Side-chain substitutions in a minibinder against CheW

The surface this binder covers on CheW, a chemotaxis protein from Gammaproteobacteria, is mostly β-strand, with a little helix and some loop. It mixes aliphatic side chains with acidic and basic ones.

The target sequence is: MNAITAPHNSEALDDSVQHLSFRVRQARYALPIELVREIIEYGQVTAVPMMPTFIHGVINLRGNVVPVLDLAARFGFELTEPGKRTCIVIIELELDGNGQAQRIGLVVDAVDAVLDIDPRDVEQAPPFGTGIRTDFIAGMARDERGFTIILDVRRVLSLDDIRQLSLAQQAV

The 90-residue starting binder is: ERSFRRRLRRYIKKASGKKKERLSKLEKLFDKYANKELTPETAEKIFSDFKKALGLGPDSFVLRIKPKEYVFDSPEEVFSILELLIAKMD

A long binder loop runs along target residues E38 to E41 and continues to target K84 and R85. Binder helix 4 lies across target I33, I39, V111 and V114, while helix 1 reaches target Q18 and D116. Nothing here has been assayed; the structures and all effects on binding are a model's predictions. Each trial is built on the running best, initially the starting design, and compared with it.

1. R7Y is in helix 1, and the full set is R7→Y + R64→M + E77→S. R7 rests against target D116, and E77 in helix 4 forms a salt bridge with target R85. Loop residue R64 pairs with target E38, lies on I40 and bonds backbone to backbone with I39. With these substitutions, predicted binding weakens sharply. The variant cannot be placed reliably on CheW, plausibly because charge pairing is removed from both the loop and the helix.

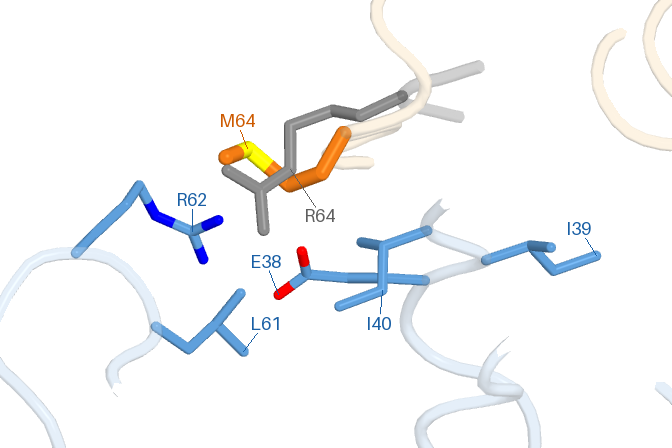
R64→M beside target E38, I39, I40 and R62, with the old side chain gray, the new one orange and target residues blue. Throughout, dashed lines are the polar contacts of just the one model drawn; the text goes by what most predictions agree on, which may be fewer bonds.

2. R7→D + F61→R changes the arginine against target D116 and a loop phenylalanine that grazes target E38 and R62. Relative to the running best, modelled binding deteriorates badly, and no dependable complex emerges. Repulsion may contribute, since the substitutions would put an acid near target D116 and a base near target R62.

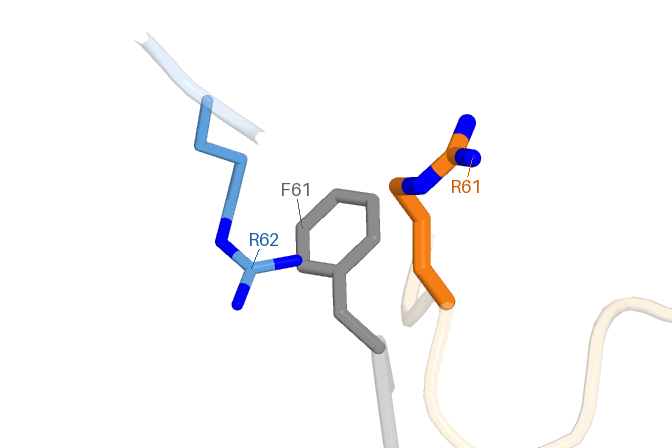
F61→R near target R62, with the variant laid onto the earlier design's pose.

3. L63→F + A87→D alters a loop leucine lying on target I39 and a helix 4 alanine just within reach of target Q18 and I33. For this variant, predicted affinity falls. Its placement is uncertain, but a carboxylate would be costly to bury against an isoleucine, and the larger ring might crowd the loop.

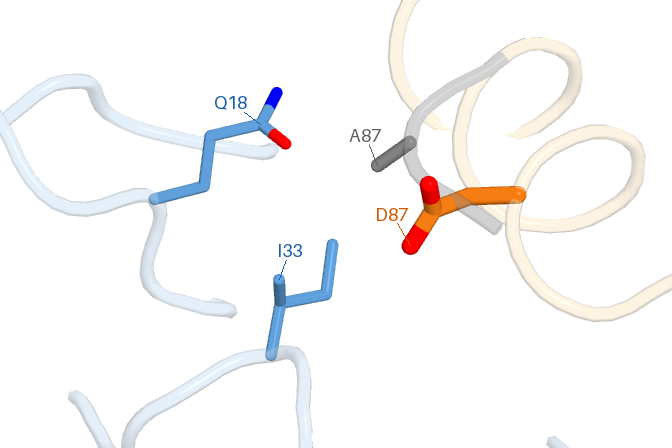
A87→D with target Q18 and I33.

4. K13→L + A87→S involves only light contacts: K13 in helix 1 brushes target E11, and A87 brushes target Q18 and I33. If the pair is introduced, binding is expected to weaken greatly. The model settles on no clear arrangement, and such marginal contacts do not explain so large a loss.

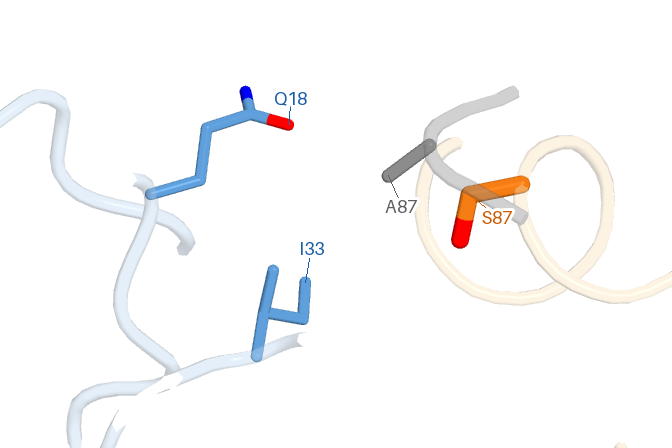
A87→S with target Q18 and I33.

5. In K14→L + F72→E + L84→D, the helix 1 lysine has no steady partner, the loop phenylalanine skims target R85, and the helix 4 leucine sits on target I33 and I39. Computed binding deteriorates severely, leaving no trustworthy geometry. I suspect the charge introduced opposite those isoleucines, though the other substitutions may share the blame.

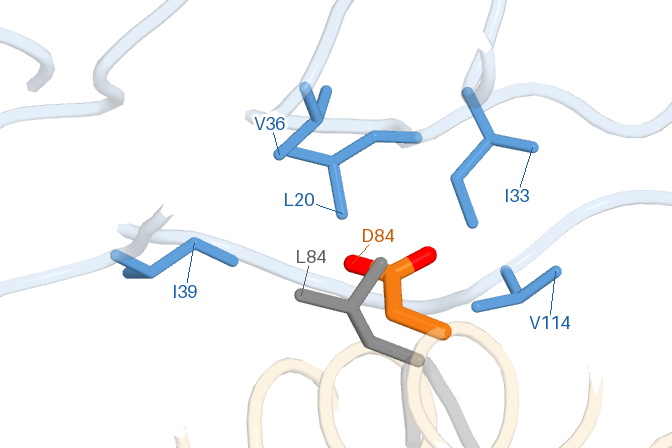
L84→D among target I33, V36, I39 and V114, with the variant laid onto the earlier design's pose.

6. F72→V + K88→Y replaces the ring that skims target R85 and a helix 4 lysine that hydrogen-bonds to the backbone of target V36, close to the like charge of R37. Predicted affinity falls steeply, and the binder's position becomes uncertain. The lysine's hydrogen bond may be worth more than any relief from repulsion, or F72 may support the binder's own fold.

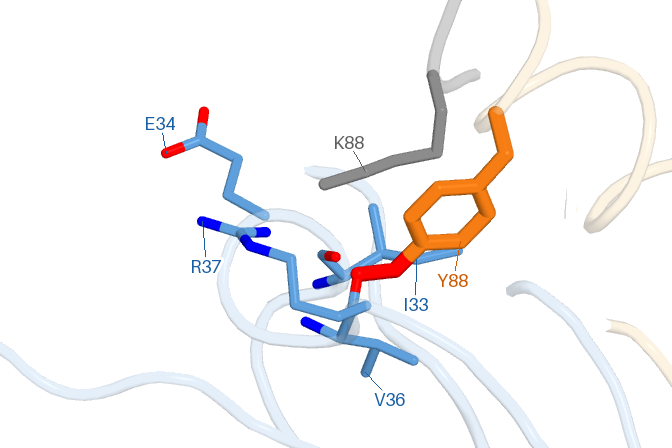
K88→Y near target I33, E34, V36 and R37.

7. F61→P + L84→F changes the loop residue grazing target E38 and R62 and the leucine on target I33 and I39. With both introduced, predicted binding improves greatly, and this becomes the running best. F84 keeps the leucine's partners and adds target V36 and E38, while P61 remains peripheral. Binder Y70 loses its hydrogen bond to the backbone of target V111, and binder I81 eases away from that residue. The ring probably fills the hydrophobic patch better, although proline may also help by stiffening the loop.

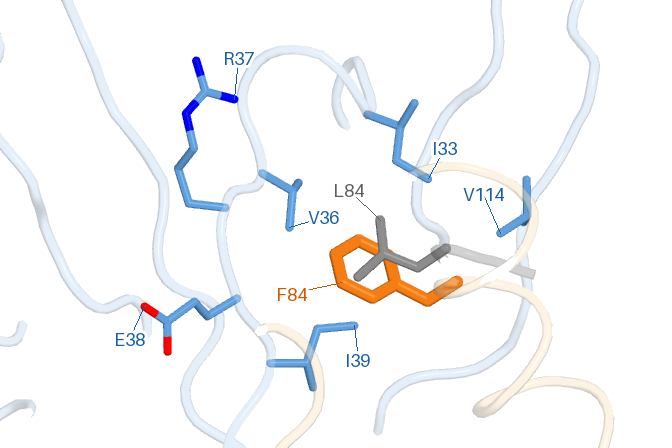
L84→F among target I33, V36, E38 and I39.

8. D73→P + K88→N replaces a loop aspartate salt-bridged to target R85 and the lysine that now bonds to the backbone of target I33 and V36. Against the new running best, modelled binding deteriorates sharply, with no reliable complex to inspect. Proline cannot supply the charge, and asparagine is probably too short to reach the lysine's partners.

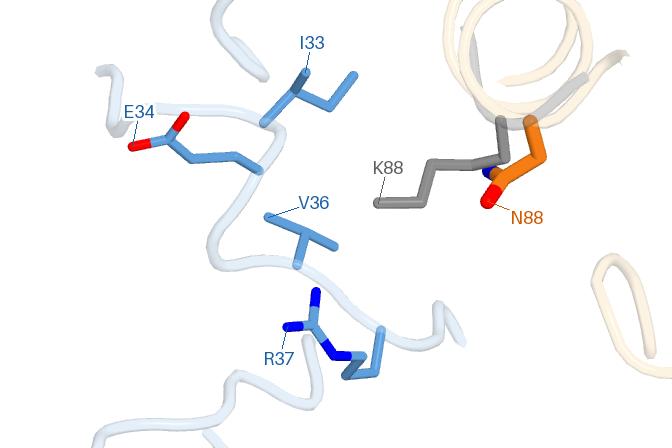
K88→N near target I33, V36 and R37, with the variant laid onto the earlier design's pose.

9. Y11→A + E69→N trims a helix 1 tyrosine in light contact with target Q18 and V114, and neutralizes a loop glutamate near target E41. For this variant, computed affinity falls a long way, and its docking is unresolved. Removing a like charge looks harmless, so the tyrosine may matter more than its contacts suggest; they offer little explanation themselves.

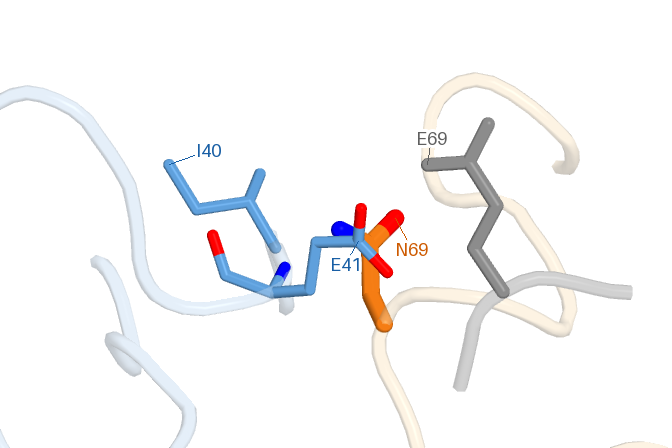
E69→N near target I40 and E41, with the variant laid onto the earlier design's pose.

10. R64→V + F84→L changes the arginine that lies on target I40 and pairs with the backbone of I39 and E41, along with the ring covering target I33, V36, E38 and I39. If these are introduced, binding is predicted to weaken. V64 preserves the backbone bonds and the packing, and removes a positive charge near target R62. L84 no longer reaches target E38, and binder A87 comes off target I33. This points toward thinner packing under helix 4, without isolating it.

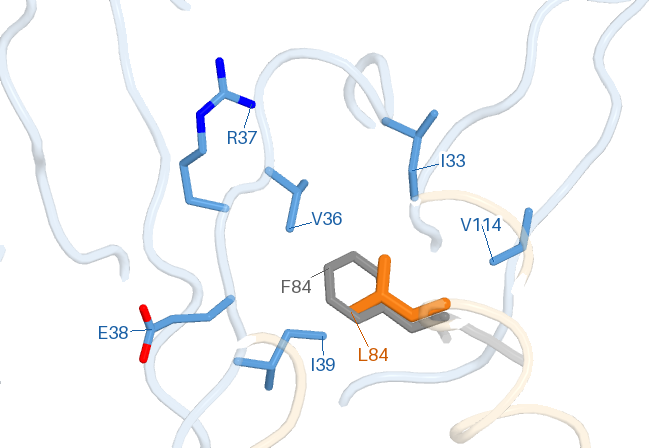
F84→L among target I33, V36, E38 and I39.

11. Y11→T + R64→E + K88→I alters the tyrosine near target Q18 and V114, the arginine over target I40, and the lysine bonded to the backbone of target I33 and V36. Predicted binding deteriorates heavily, and no credible placement results. Glutamate would sit near target E38, and an isoleucine side chain cannot donate a hydrogen bond; either could be costly.

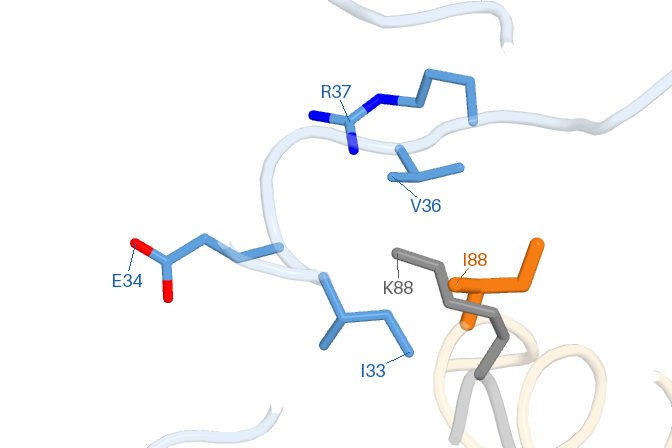
K88→I near target I33, E34, V36 and R37.

12. In Y11→A + P61→E + Y70→F, Y11 lightly meets target Q18 and V114, and P61 target E38 and R62. Loop residue Y70 lies against target R85 and C87 and hydrogen-bonds to the R85 backbone. Expected affinity falls far below the running best, with no well-defined complex. Losing the Y70 hydroxyl could matter, but Y11→A also features in trial 9, so the cause stays open.

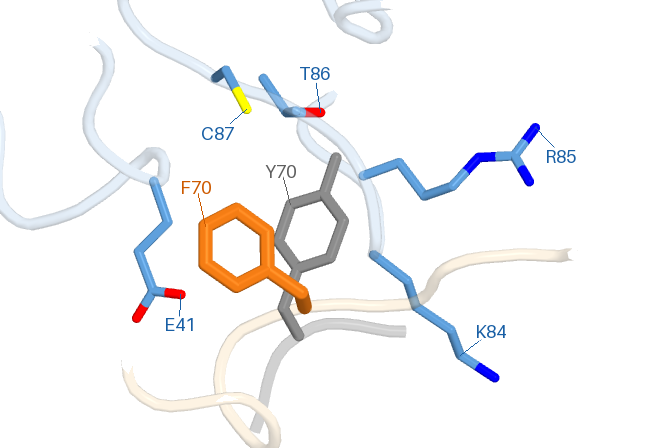
Y70→F near target E41, R85 and C87, with the variant laid onto the earlier design's pose.

13. P61→W + V62→F enlarges adjacent loop residues, the proline at the fringe of target E38 and R62 and the valine whose backbone pairs with target I39. With these aromatics in place, modelled binding weakens. W61 now presses against target E38 and R62, and F62 keeps the backbone bond, so the contacts do not account for the loss. Perhaps the loop is less well organized without proline.

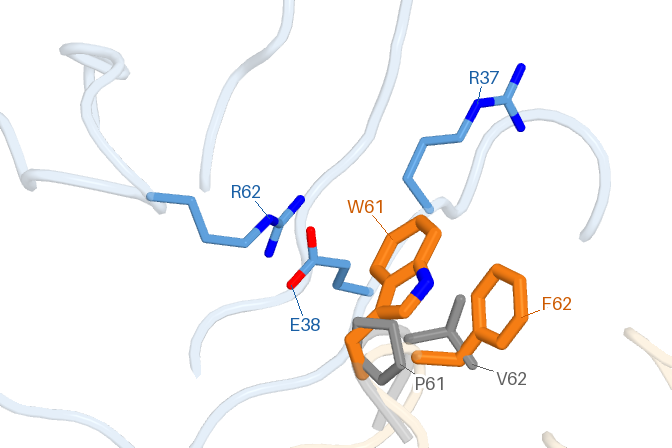
P61→W + V62→F with target R37, E38 and R62.

14. F84→V + A87→N changes the helix 4 ring spanning target I33, V36, E38 and I39 and the alanine now seated on target I33 and V114. Relative to the running best, predicted binding deteriorates greatly. Both new side chains retain only target I33, and binder E77 ends up near the like charge of target D112. Valine seems too small to cover the patch, and a polar amide is probably a poor match for it.

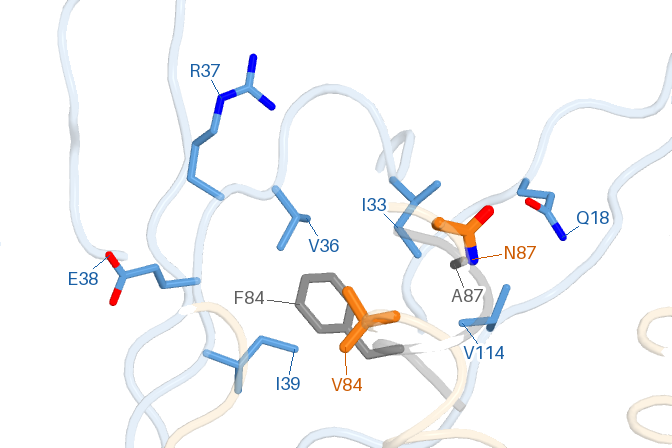
F84→V + A87→N with target I33, V36, E38, I39 and V114.

15. S24→K + S80→N + A87→V involves a helix 2 serine with no steady target contact, a helix 4 serine grazing target D112 and A113, and the alanine on target I33 and V114. For this variant, predicted affinity rises, and all three substitutions are carried forward. N80 settles against target A113, V87 keeps the alanine's partners, and binder F84 gains target R37. Valine plausibly adds nonpolar bulk where aspartate, serine and asparagine brought polarity, but its share of the gain cannot be separated out.

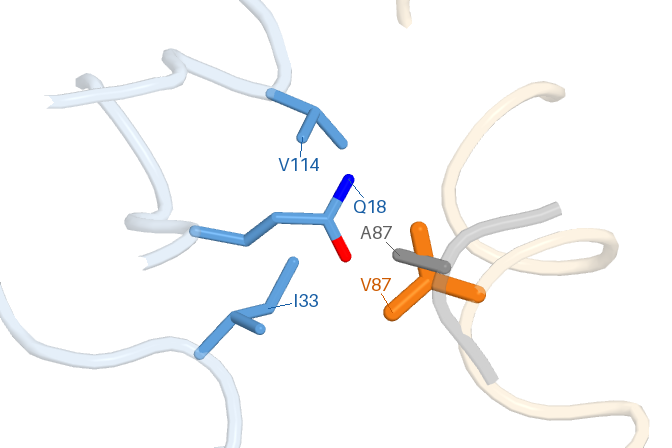
A87→V with target Q18, I33 and V114.

16. E83→Y + F84→W enlarges the helix 4 glutamate lying on target V114 and the phenylalanine covering target I33 and V36 through I39. If both are introduced, binding is expected to weaken drastically. The model finds no convincing fit. Tryptophan may overfill a site that suits phenylalanine, particularly with another large ring next door.

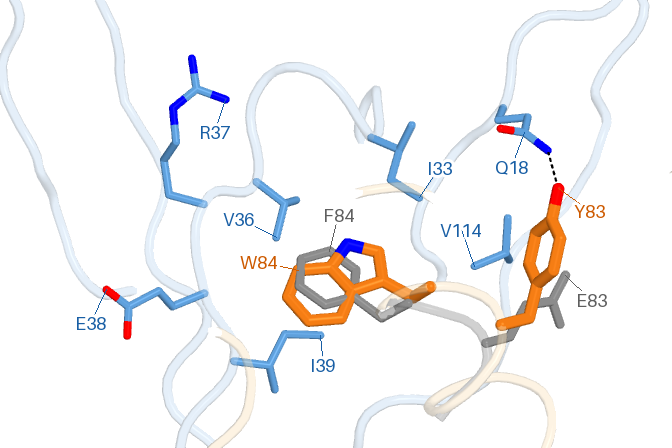
E83→Y + F84→W with target Q18, I33, V36, I39 and V114.

17. E69→K + I81→N reverses the loop charge near target E41 and replaces a helix 4 isoleucine in slight contact with target V111 and D112. Computed binding deteriorates steeply. N81 gains a hydrogen bond to the backbone of target D112, but K69 finds no steady partner. Binder K66 loses its backbone bond to target E41, and binder Y70 loses its bond to target R85 and its contact with C87. The loop appears to shift, perhaps because I81 normally supports it.

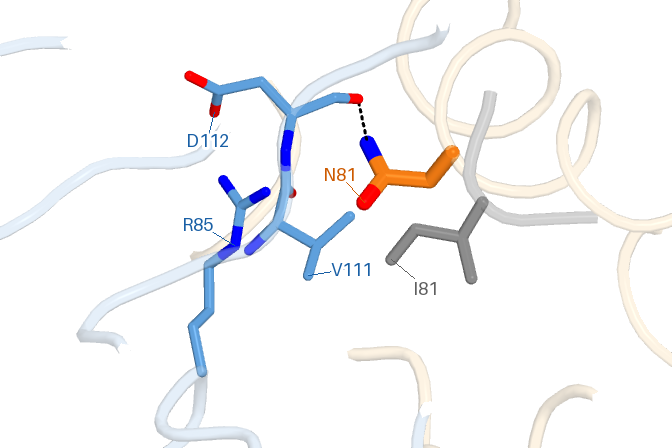
I81→N with target R85, V111 and D112.

18. L26→A + F30→Y changes two helix 2 residues, neither in steady contact with CheW. For this variant, predicted affinity rises, making it the running best. The new residues also stay off the target. Elsewhere, binder I65 gains contact with target I39 and C87, and binder K66 trades its backbone bond to target E41 for a salt bridge. Binder Y70 loses its bond to the target R85 backbone, and binder F84 leaves target R37. Repacking within the binder may reseat the loop, though that is only an inference.

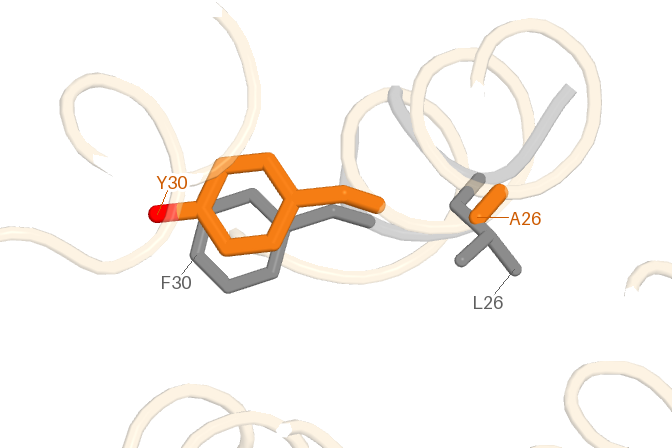
L26→A + F30→Y, with no target residue close enough to be drawn.

The best design overall comes from trial 18 and carries S24→K + L26→A + F30→Y + F61→P + S80→N + L84→F + A87→V. Its interface is modelled with confidence, and its predicted binding is far better than that of the start.

Its sequence is: ERSFRRRLRRYIKKASGKKKERLKKAEKLYDKYANKELTPETAEKIFSDFKKALGLGPDSPVLRIKPKEYVFDSPEEVFNILEFLIVKMD

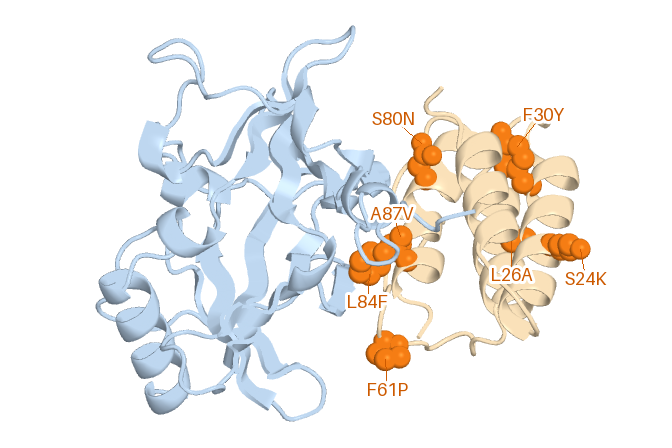
The whole final complex, with the target pale blue, the binder pale orange and side chains that differ from the start as orange spheres.

The predictions favor a binder that pairs with CheW's strand and covers the hydrophobic patch beside it. Binder V62 and R64 supply the backbone pairing along target I39 to E41, with aliphatic L63 and I65 against target I39. On helix 4, the best variants have phenylalanine at 84 over target I33, V36, E38 and I39, a compact nonpolar valine at 87 against target I33 and V114, and asparagine at 80 on target A113. They also keep proline at 61.

Around that core, the favored design has a lysine at 88 reaching the backbone of target I33 and V36, a tyrosine at 11 bonded to target Q18, and a tyrosine at 70 against target R85 and C87. Its charges complement the surface: binder D73 and E77 meet target R85, while binder R10, R64 and K66 meet target D116, E38 and E41, respectively.

The predictions argue against polar residues at 87, a smaller, charged or larger residue at 84, added aromatic bulk at 61 to 63, and replacing Y11, I81 or K88. Because every trial combines substitutions, these preferences are firmest where several variants agree, as at binder positions 84, 87 and 88.